Mutations in a minibinder designed against the TNase-like domain of Drosophila SND1

The starting design was a 68-residue minibinder that laid its third, fourth and fifth helices against the TNase-like domain of Staphylococcal nuclease domain-containing protein 1 (SND1) from Drosophila melanogaster. All structures were predicted, and each effect reflects a computed assessment of the interface, not a measurement.

Target sequence: NPVKAIIEHVRDGSTVRAFLLPDFHYITLMISGIRCPGVKLDADGKPDLSVKVPFADEARYYVETRLLQRDVEIRLESVNNSNFIGTILYPKGNIAESLLREGLAKCVDWSMAVMKTGTDKLRAAERFAKEKRLRQWQD

Starting binder sequence: GRRELLAELERDGVEVSPAAREALRNGSVKEAIKSLAASPELYARYRRFMRRRRDKRFGKSPEEEEAD

This is the structural model for those sequences.
Amino acid sequence: NPVKAIIEHVRDGSTVRAFLLPDFHYITLMISGIRCPGVKLDADGKPDLSVKVPFADEARYYVETRLLQRDVEIRLESVNNSNFIGTILYPKGNIAESLLREGLAKCVDWSMAVMKTGTDKLRAAERFAKEKRLRQWQD
Amino acid sequence: GRRELLAELERDGVEVSPAAREALRNGSVKEAIKSLAASPELYARYRRFMRRRRDKRFGKSPEEEEAD
């Protein structure tokens, strides 16, 4: 039941905007099961570029270089009026697993709960990054 | 961006309807994409253009580099 999509914009490592094909329905998608570091918000709710969040730029770049303007498949797993939660499948598999294995994301229990399959692989990828002390796990 | 795409289309002799030109110049991302999608040739050129821009900015993905 995955749908074809084009990644149009990458907000951070775990949040993208995509066109769902063939209708070009334009959505915001949070990647199922994980959270990447994001930007800090100022008092007005806008990005505070003066505050550098560790690994946030690297997580965003990781996703941009692999997904931006690429045709992918998305498995939609949950929907909230404004936002979708789903798995992005690209040539190397689930991008969430790739991010976890690099230490660029962490598993999020409530988000994993919407997934029907694949949570064991996410936990294994996170464990790998922890054991290797990668990025967010370096301490 | 969109202006550079329009210039490329014009240079290559590809016809762009006035409505599509307006959507590309002044429309939202959704409006622009839907206008381009109305023509297979425009859509194919848009997709190639956007992939080229991405590649200039980020280079080939690590997966594509491994395949080379």

Binder residues Val29, Ile33 and Ala37 of helix 3, with Tyr43 of helix 4, covered an aromatic patch formed by Phe19 and Phe24 on the target's strands. Along helix 4, Arg47 and Arg51 paired with target Asp71, Arg54 hydrogen-bonded to the target backbone, and Phe58 lay against the target helix bearing Tyr61, Glu64 and Thr65. The acidic helix 5 faced target Arg66, Arg70 and Lys92. Each candidate was made from, and compared with, the best design so far, called the template.

V29D, in helix 3, was computed to be neutral. Val29 had rested on target Phe19, but the candidate could not be placed reliably on the target, so the tolerance of a negative charge here went unexplained.

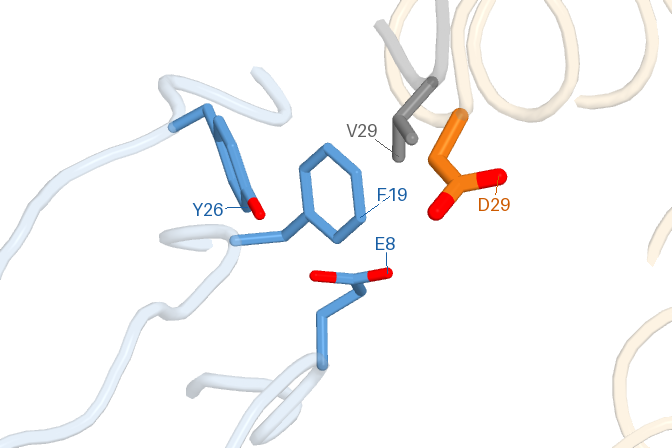
V29D near target Glu8, Phe19 and Tyr26, with the old side chain in gray, the new one in orange and target residues in blue. Throughout, dashed lines are the polar contacts of just the one model drawn; the description keeps to bonds found in a majority of the models.

R54W, in helix 4, was computed to be unfavorable. Arg54 had touched target Leu68 and hydrogen-bonded to the backbone of Thr65 and Leu68. The new pose was uncertain, but a rigid indole with a single donor plausibly could not replace a flexible arginine reaching toward backbone carbonyls.

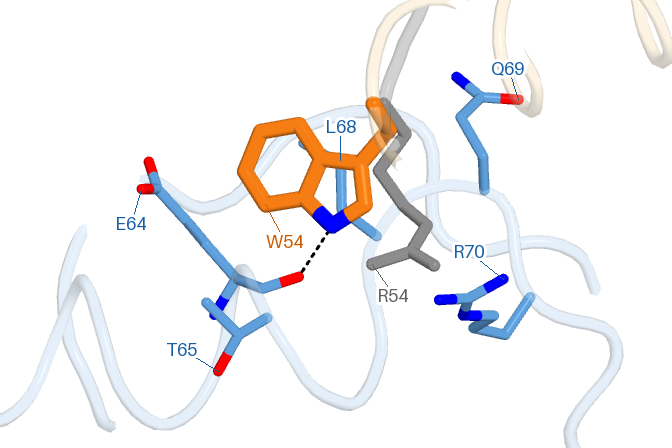
R54W with target Glu64, Thr65, Leu68, Gln69 and Arg70.

For V29Y, the calculation showed no appreciable change. An aromatic ring might in principle have extended the valine's contact with target Phe19, but no dependable pose emerged to show this. The starting design remained the template.

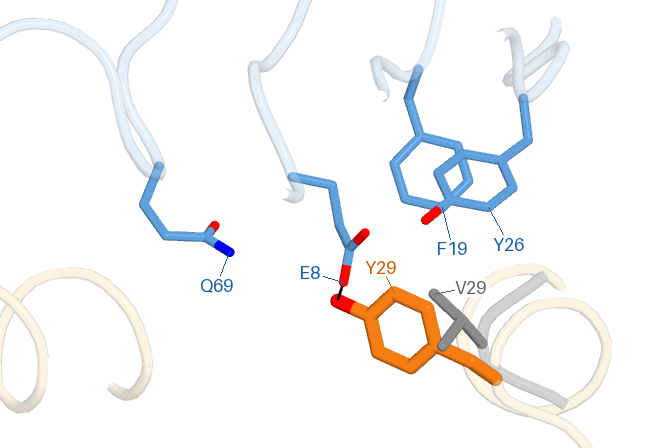
V29Y beside target Glu8, Phe19, Tyr26 and Gln69.

The charge reversal E63R, in helix 5, also came out neutral. Glu63 had formed a salt bridge with target Arg66, hydrogen-bonded to Tyr90 and touched Lys92, whereas the arginine found no lasting partner. Binder Glu65 took over the pairing with target Arg66, suggesting that neighboring acidic residues could stand in for one another.

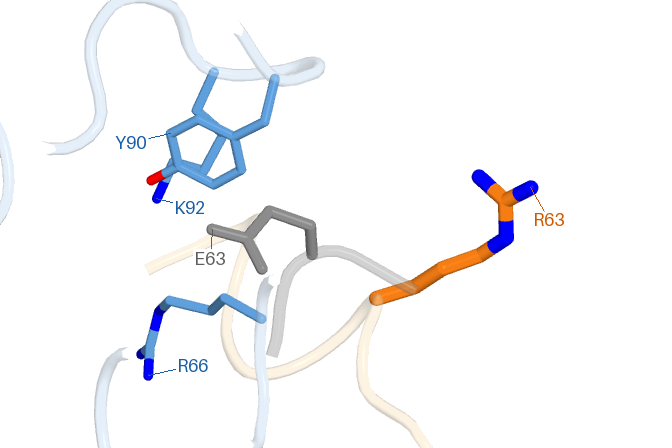
E63R with target Arg66, Tyr90 and Lys92.

F58L, in helix 4, was computed to be strongly favorable and became the template. Phe58 had lain against target Tyr61, Glu64, Thr65 and Leu68. Leucine gave up Leu68 but kept the others, and its backbone gained a hydrogen bond to Tyr61. The smaller hydrophobic side chain may have let the two helices fit together better, outweighing losses elsewhere such as the salt bridge from binder Glu64 to target Arg70.

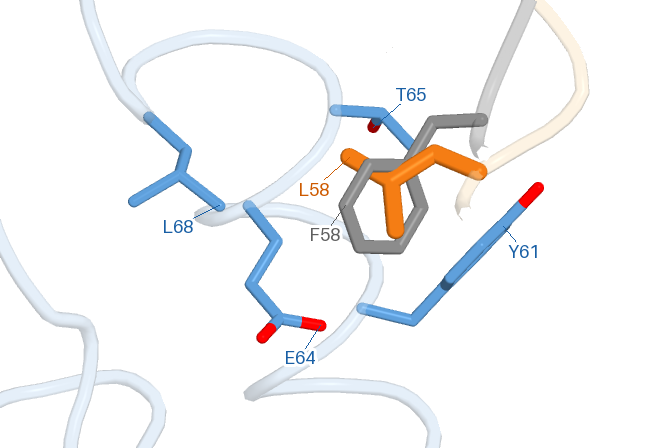
F58L against target Tyr61, Glu64, Thr65 and Leu68.

On this template, E65Q in helix 5 had essentially no computed effect. Removing the charge ended a salt bridge with target Arg66, and the glutamine made no persistent contact. New hydrogen bonds, from binder Lys34 to the backbone of target Asp23 and from binder Ser61 to target Arg70, may have compensated.

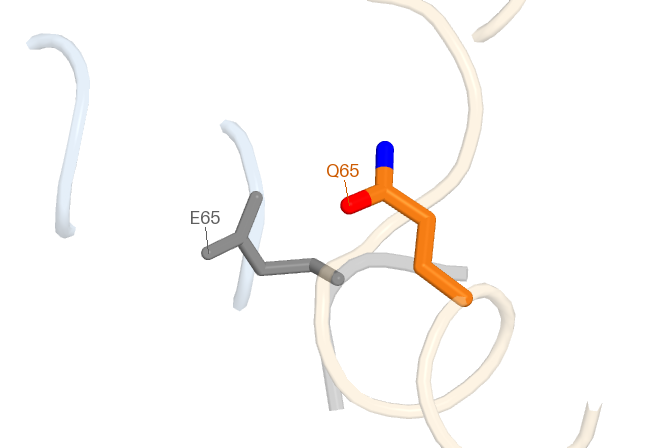
E65Q, with the old binder overlaid on the new pose and no target residue near enough to draw.

P62H, in the same helix, was computed to be probably unfavorable. Pro62 had leaned on target Arg70, while histidine held no stable contact, and binder Arg54 and Lys60 now lay near that arginine's positive charge. Lost packing and charge repulsion were both possible causes.

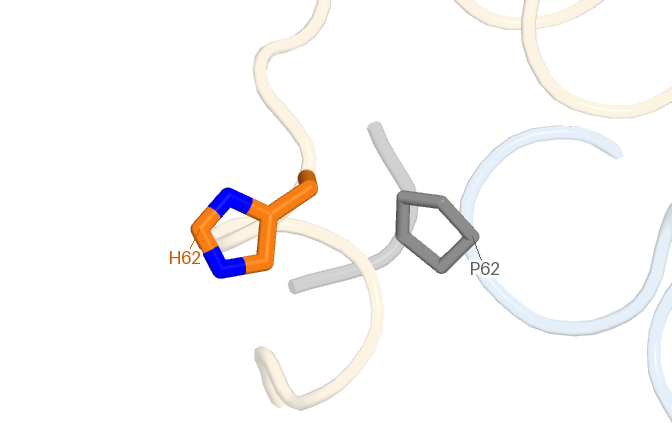
P62H, with the old binder superposed on the new pose and no target residue within drawing range.

The prediction for R47L, in helix 4, was strongly unfavorable. Arg47 had packed against target Ile6, hydrogen-bonded to the backbone of Gln69 and formed a salt bridge with Asp71. Leucine could supply neither polar interaction, and the candidate had no well-defined pose, consistent with the arginine anchoring helix 4 to the target's strands.

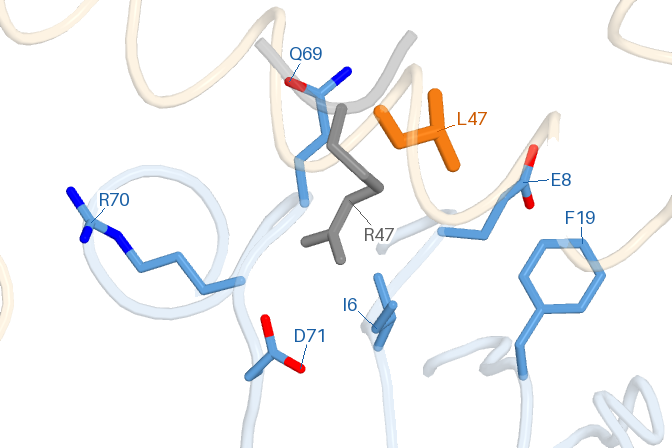
R47L among target Ile6, Glu8, Phe19, Gln69, Arg70 and Asp71.

V29K was computed to be favorable and was carried forward, making V29K/F58L the template. Valine had touched target Glu8 and Phe19. Lysine kept both contacts, reached Tyr26 and formed a salt bridge with Glu8. Its long hydrocarbon stem and charged tip appeared to suit an aromatic patch with an acidic residue at its edge.

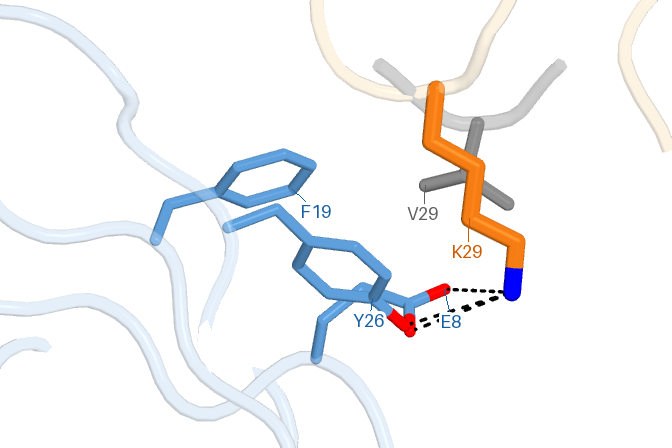
V29K with target Glu8, Phe19 and Tyr26.

At the adjacent position, K30E was likewise computed to be favorable, and the template became V29K/K30E/F58L. Lys30 had rested on target Phe24. Glutamate instead lay against target His25 and Tyr26, hydrogen-bonding to the histidine and to the tyrosine's backbone. A carboxylate can accept hydrogen bonds where lysine cannot, which may explain the gain despite the loss of the salt bridge between binder Glu63 and target Arg66.

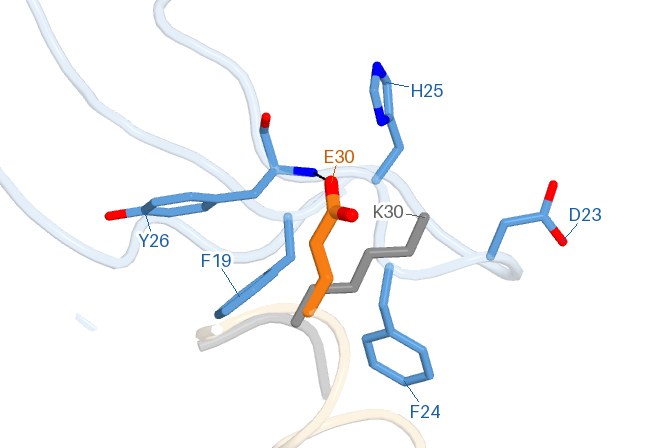
K30E alongside target Phe19, Asp23, Phe24, His25 and Tyr26.

The reversion K29V was neutral in the calculation, so the template kept its lysine. Valine still touched target Phe19 and Tyr26, but the salt bridge to Glu8 disappeared, as did the hydrogen bonds of binder Glu30. New contacts from helix 5 to target Arg70, Pro91 and Lys92 may have offset these losses. The advantage of lysine thus seemed to depend on the surrounding sequence.

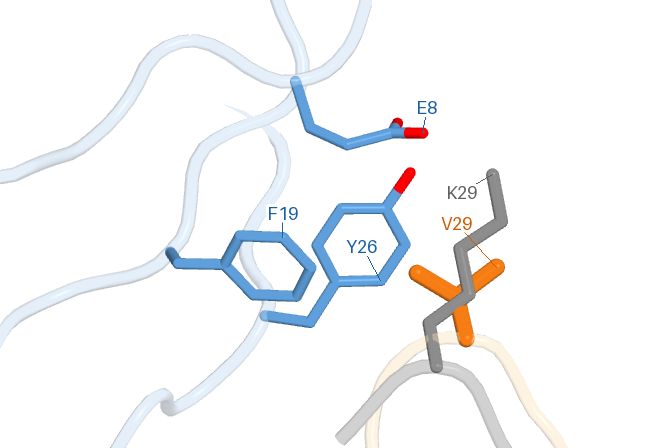
K29V with target Glu8, Phe19 and Tyr26.

Y46S, in helix 4, left the prediction about where it was. Tyr46 had only grazed target Phe19, and serine made no consistent contact, so the ring probably contributed little to the interface.

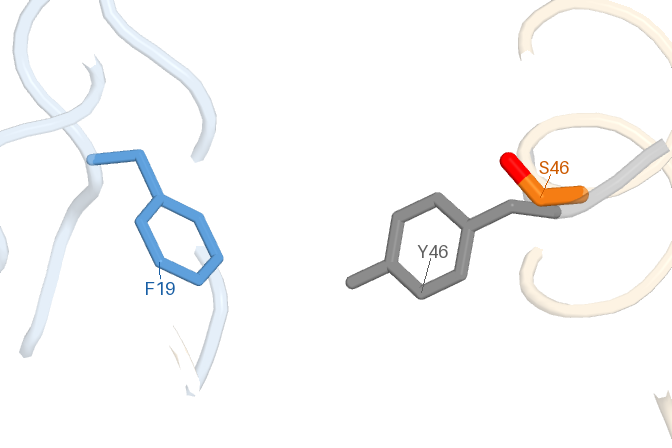
Y46S near target Phe19.

R51T, further along that helix, was computed to be neutral. The salt bridge to target Asp71 was lost, and threonine merely brushed target Gln69. Binder Arg47 also paired with Asp71, which may have made a second arginine dispensable.

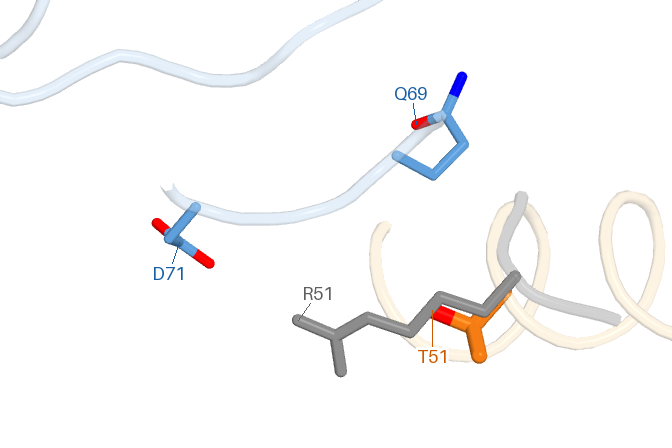
R51T with target Gln69 and Asp71.

An unfavorable effect was computed for L58S. Serine preserved the backbone hydrogen bond to target Tyr61 but lost the leucine's packing against Tyr61, Glu64 and Thr65. The hydrogen bond alone therefore appeared insufficient. Together with F58L, this pointed to a site suited to a medium-sized hydrophobic side chain.

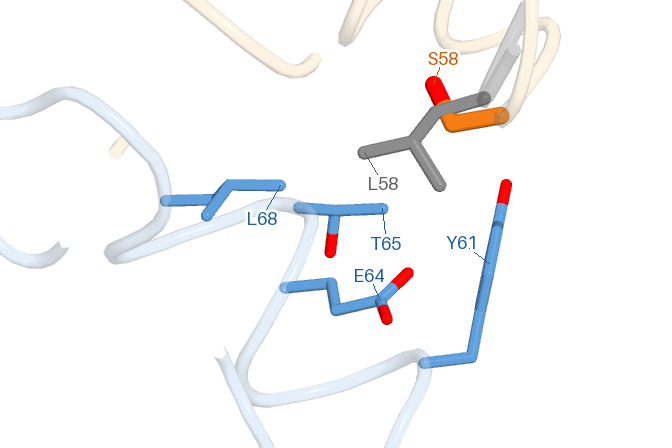
L58S against target Tyr61, Glu64, Thr65 and Leu68.

R54F was computed to be strongly unfavorable. In the template, Arg54 hydrogen-bonded to the backbone of target Leu68 and lay along Leu68 and Gln69. Phenylalanine packed against target Glu64, Thr65 and Leu68, but its ring could not donate that bond. Binder Arg51 also left target Asp71 for the vicinity of Arg70, and binder Glu30 lost target His25. With both aromatic replacements faring poorly, arginine's bond to the backbone seemed worth its closeness to the positive target Arg70.

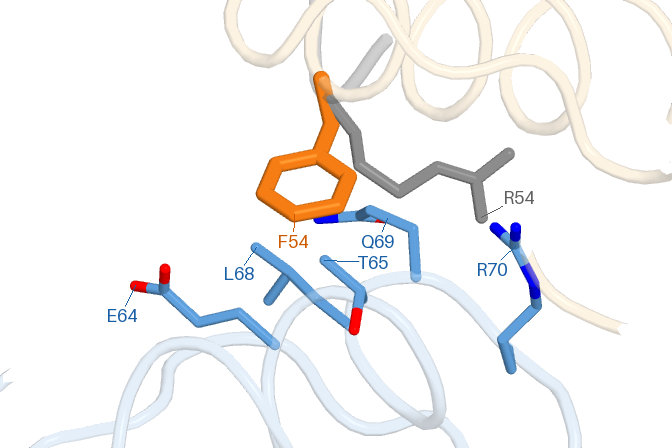
R54F with target Glu64, Thr65, Leu68, Gln69 and Arg70.

D68Q, at the binder's C terminus, made no clear computed difference. Asp68 had formed a salt bridge with target Arg66 and, through its backbone, a hydrogen bond with Lys92, whereas glutamine only skimmed target Pro91. Binder Glu63 regained its pairing with Arg66, again suggesting interchangeable acidic partners.

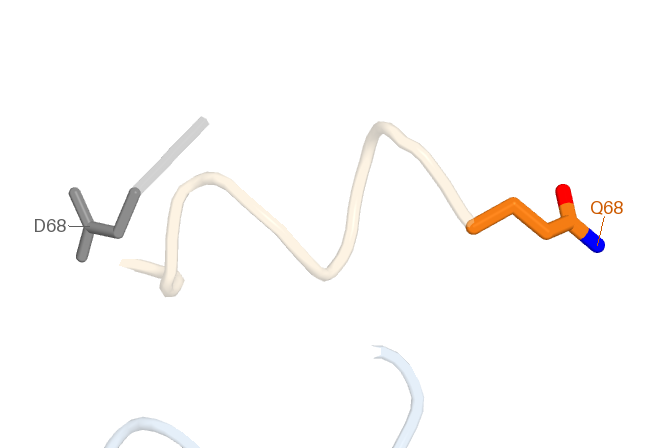
D68Q, with the old binder overlaid on the new pose and no target residue close enough to show.

The best design overall was V29K/K30E/F58L. It was computed to be far more favorable than the starting design, and its interface was predicted with confidence.

Final binder sequence: GRRELLAELERDGVEVSPAAREALRNGSKEEAIKSLAASPELYARYRRFMRRRRDKRLGKSPEEEEAD

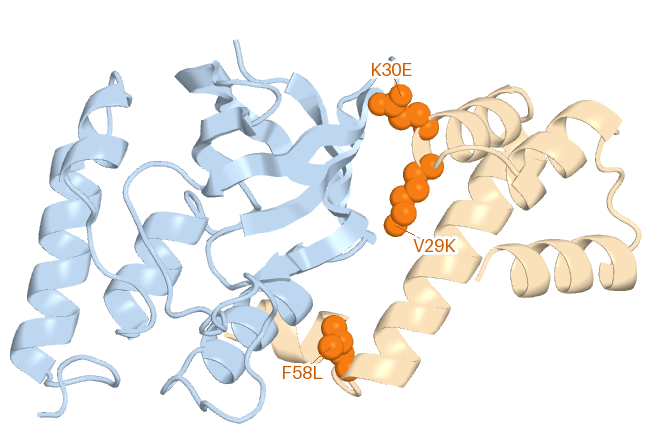
The final complex, with the target in pale blue, the binder in pale orange and the V29K/K30E/F58L side chains as orange spheres.

Taken together, the predictions favored a binder anchored through positions 47, 54 and 58 of helix 4. They preferred arginine at 47, to reach target Asp71 and the Gln69 backbone, arginine at 54, to bond to the target backbone at Leu68, and a medium-sized aliphatic residue at 58, against target Tyr61, Glu64 and Thr65. In helix 3 they favored a hydrogen-bond acceptor, glutamate, at 30, facing target His25 and Tyr26, and less firmly lysine at 29, beside target Glu8. Binder Ile33, Ala37 and Tyr43 covered the target's aromatic patch in both the starting and final designs, although their importance was not tested.

The changes to avoid, according to the predictions, were leucine at binder position 47, aromatic rings at 54, a bulky phenylalanine or small polar serine at 58, and probably histidine in place of Pro62. Positions 46 and 51 accepted smaller polar residues, and the acidic residues at 63, 65 and 68 could each be replaced singly with little computed effect.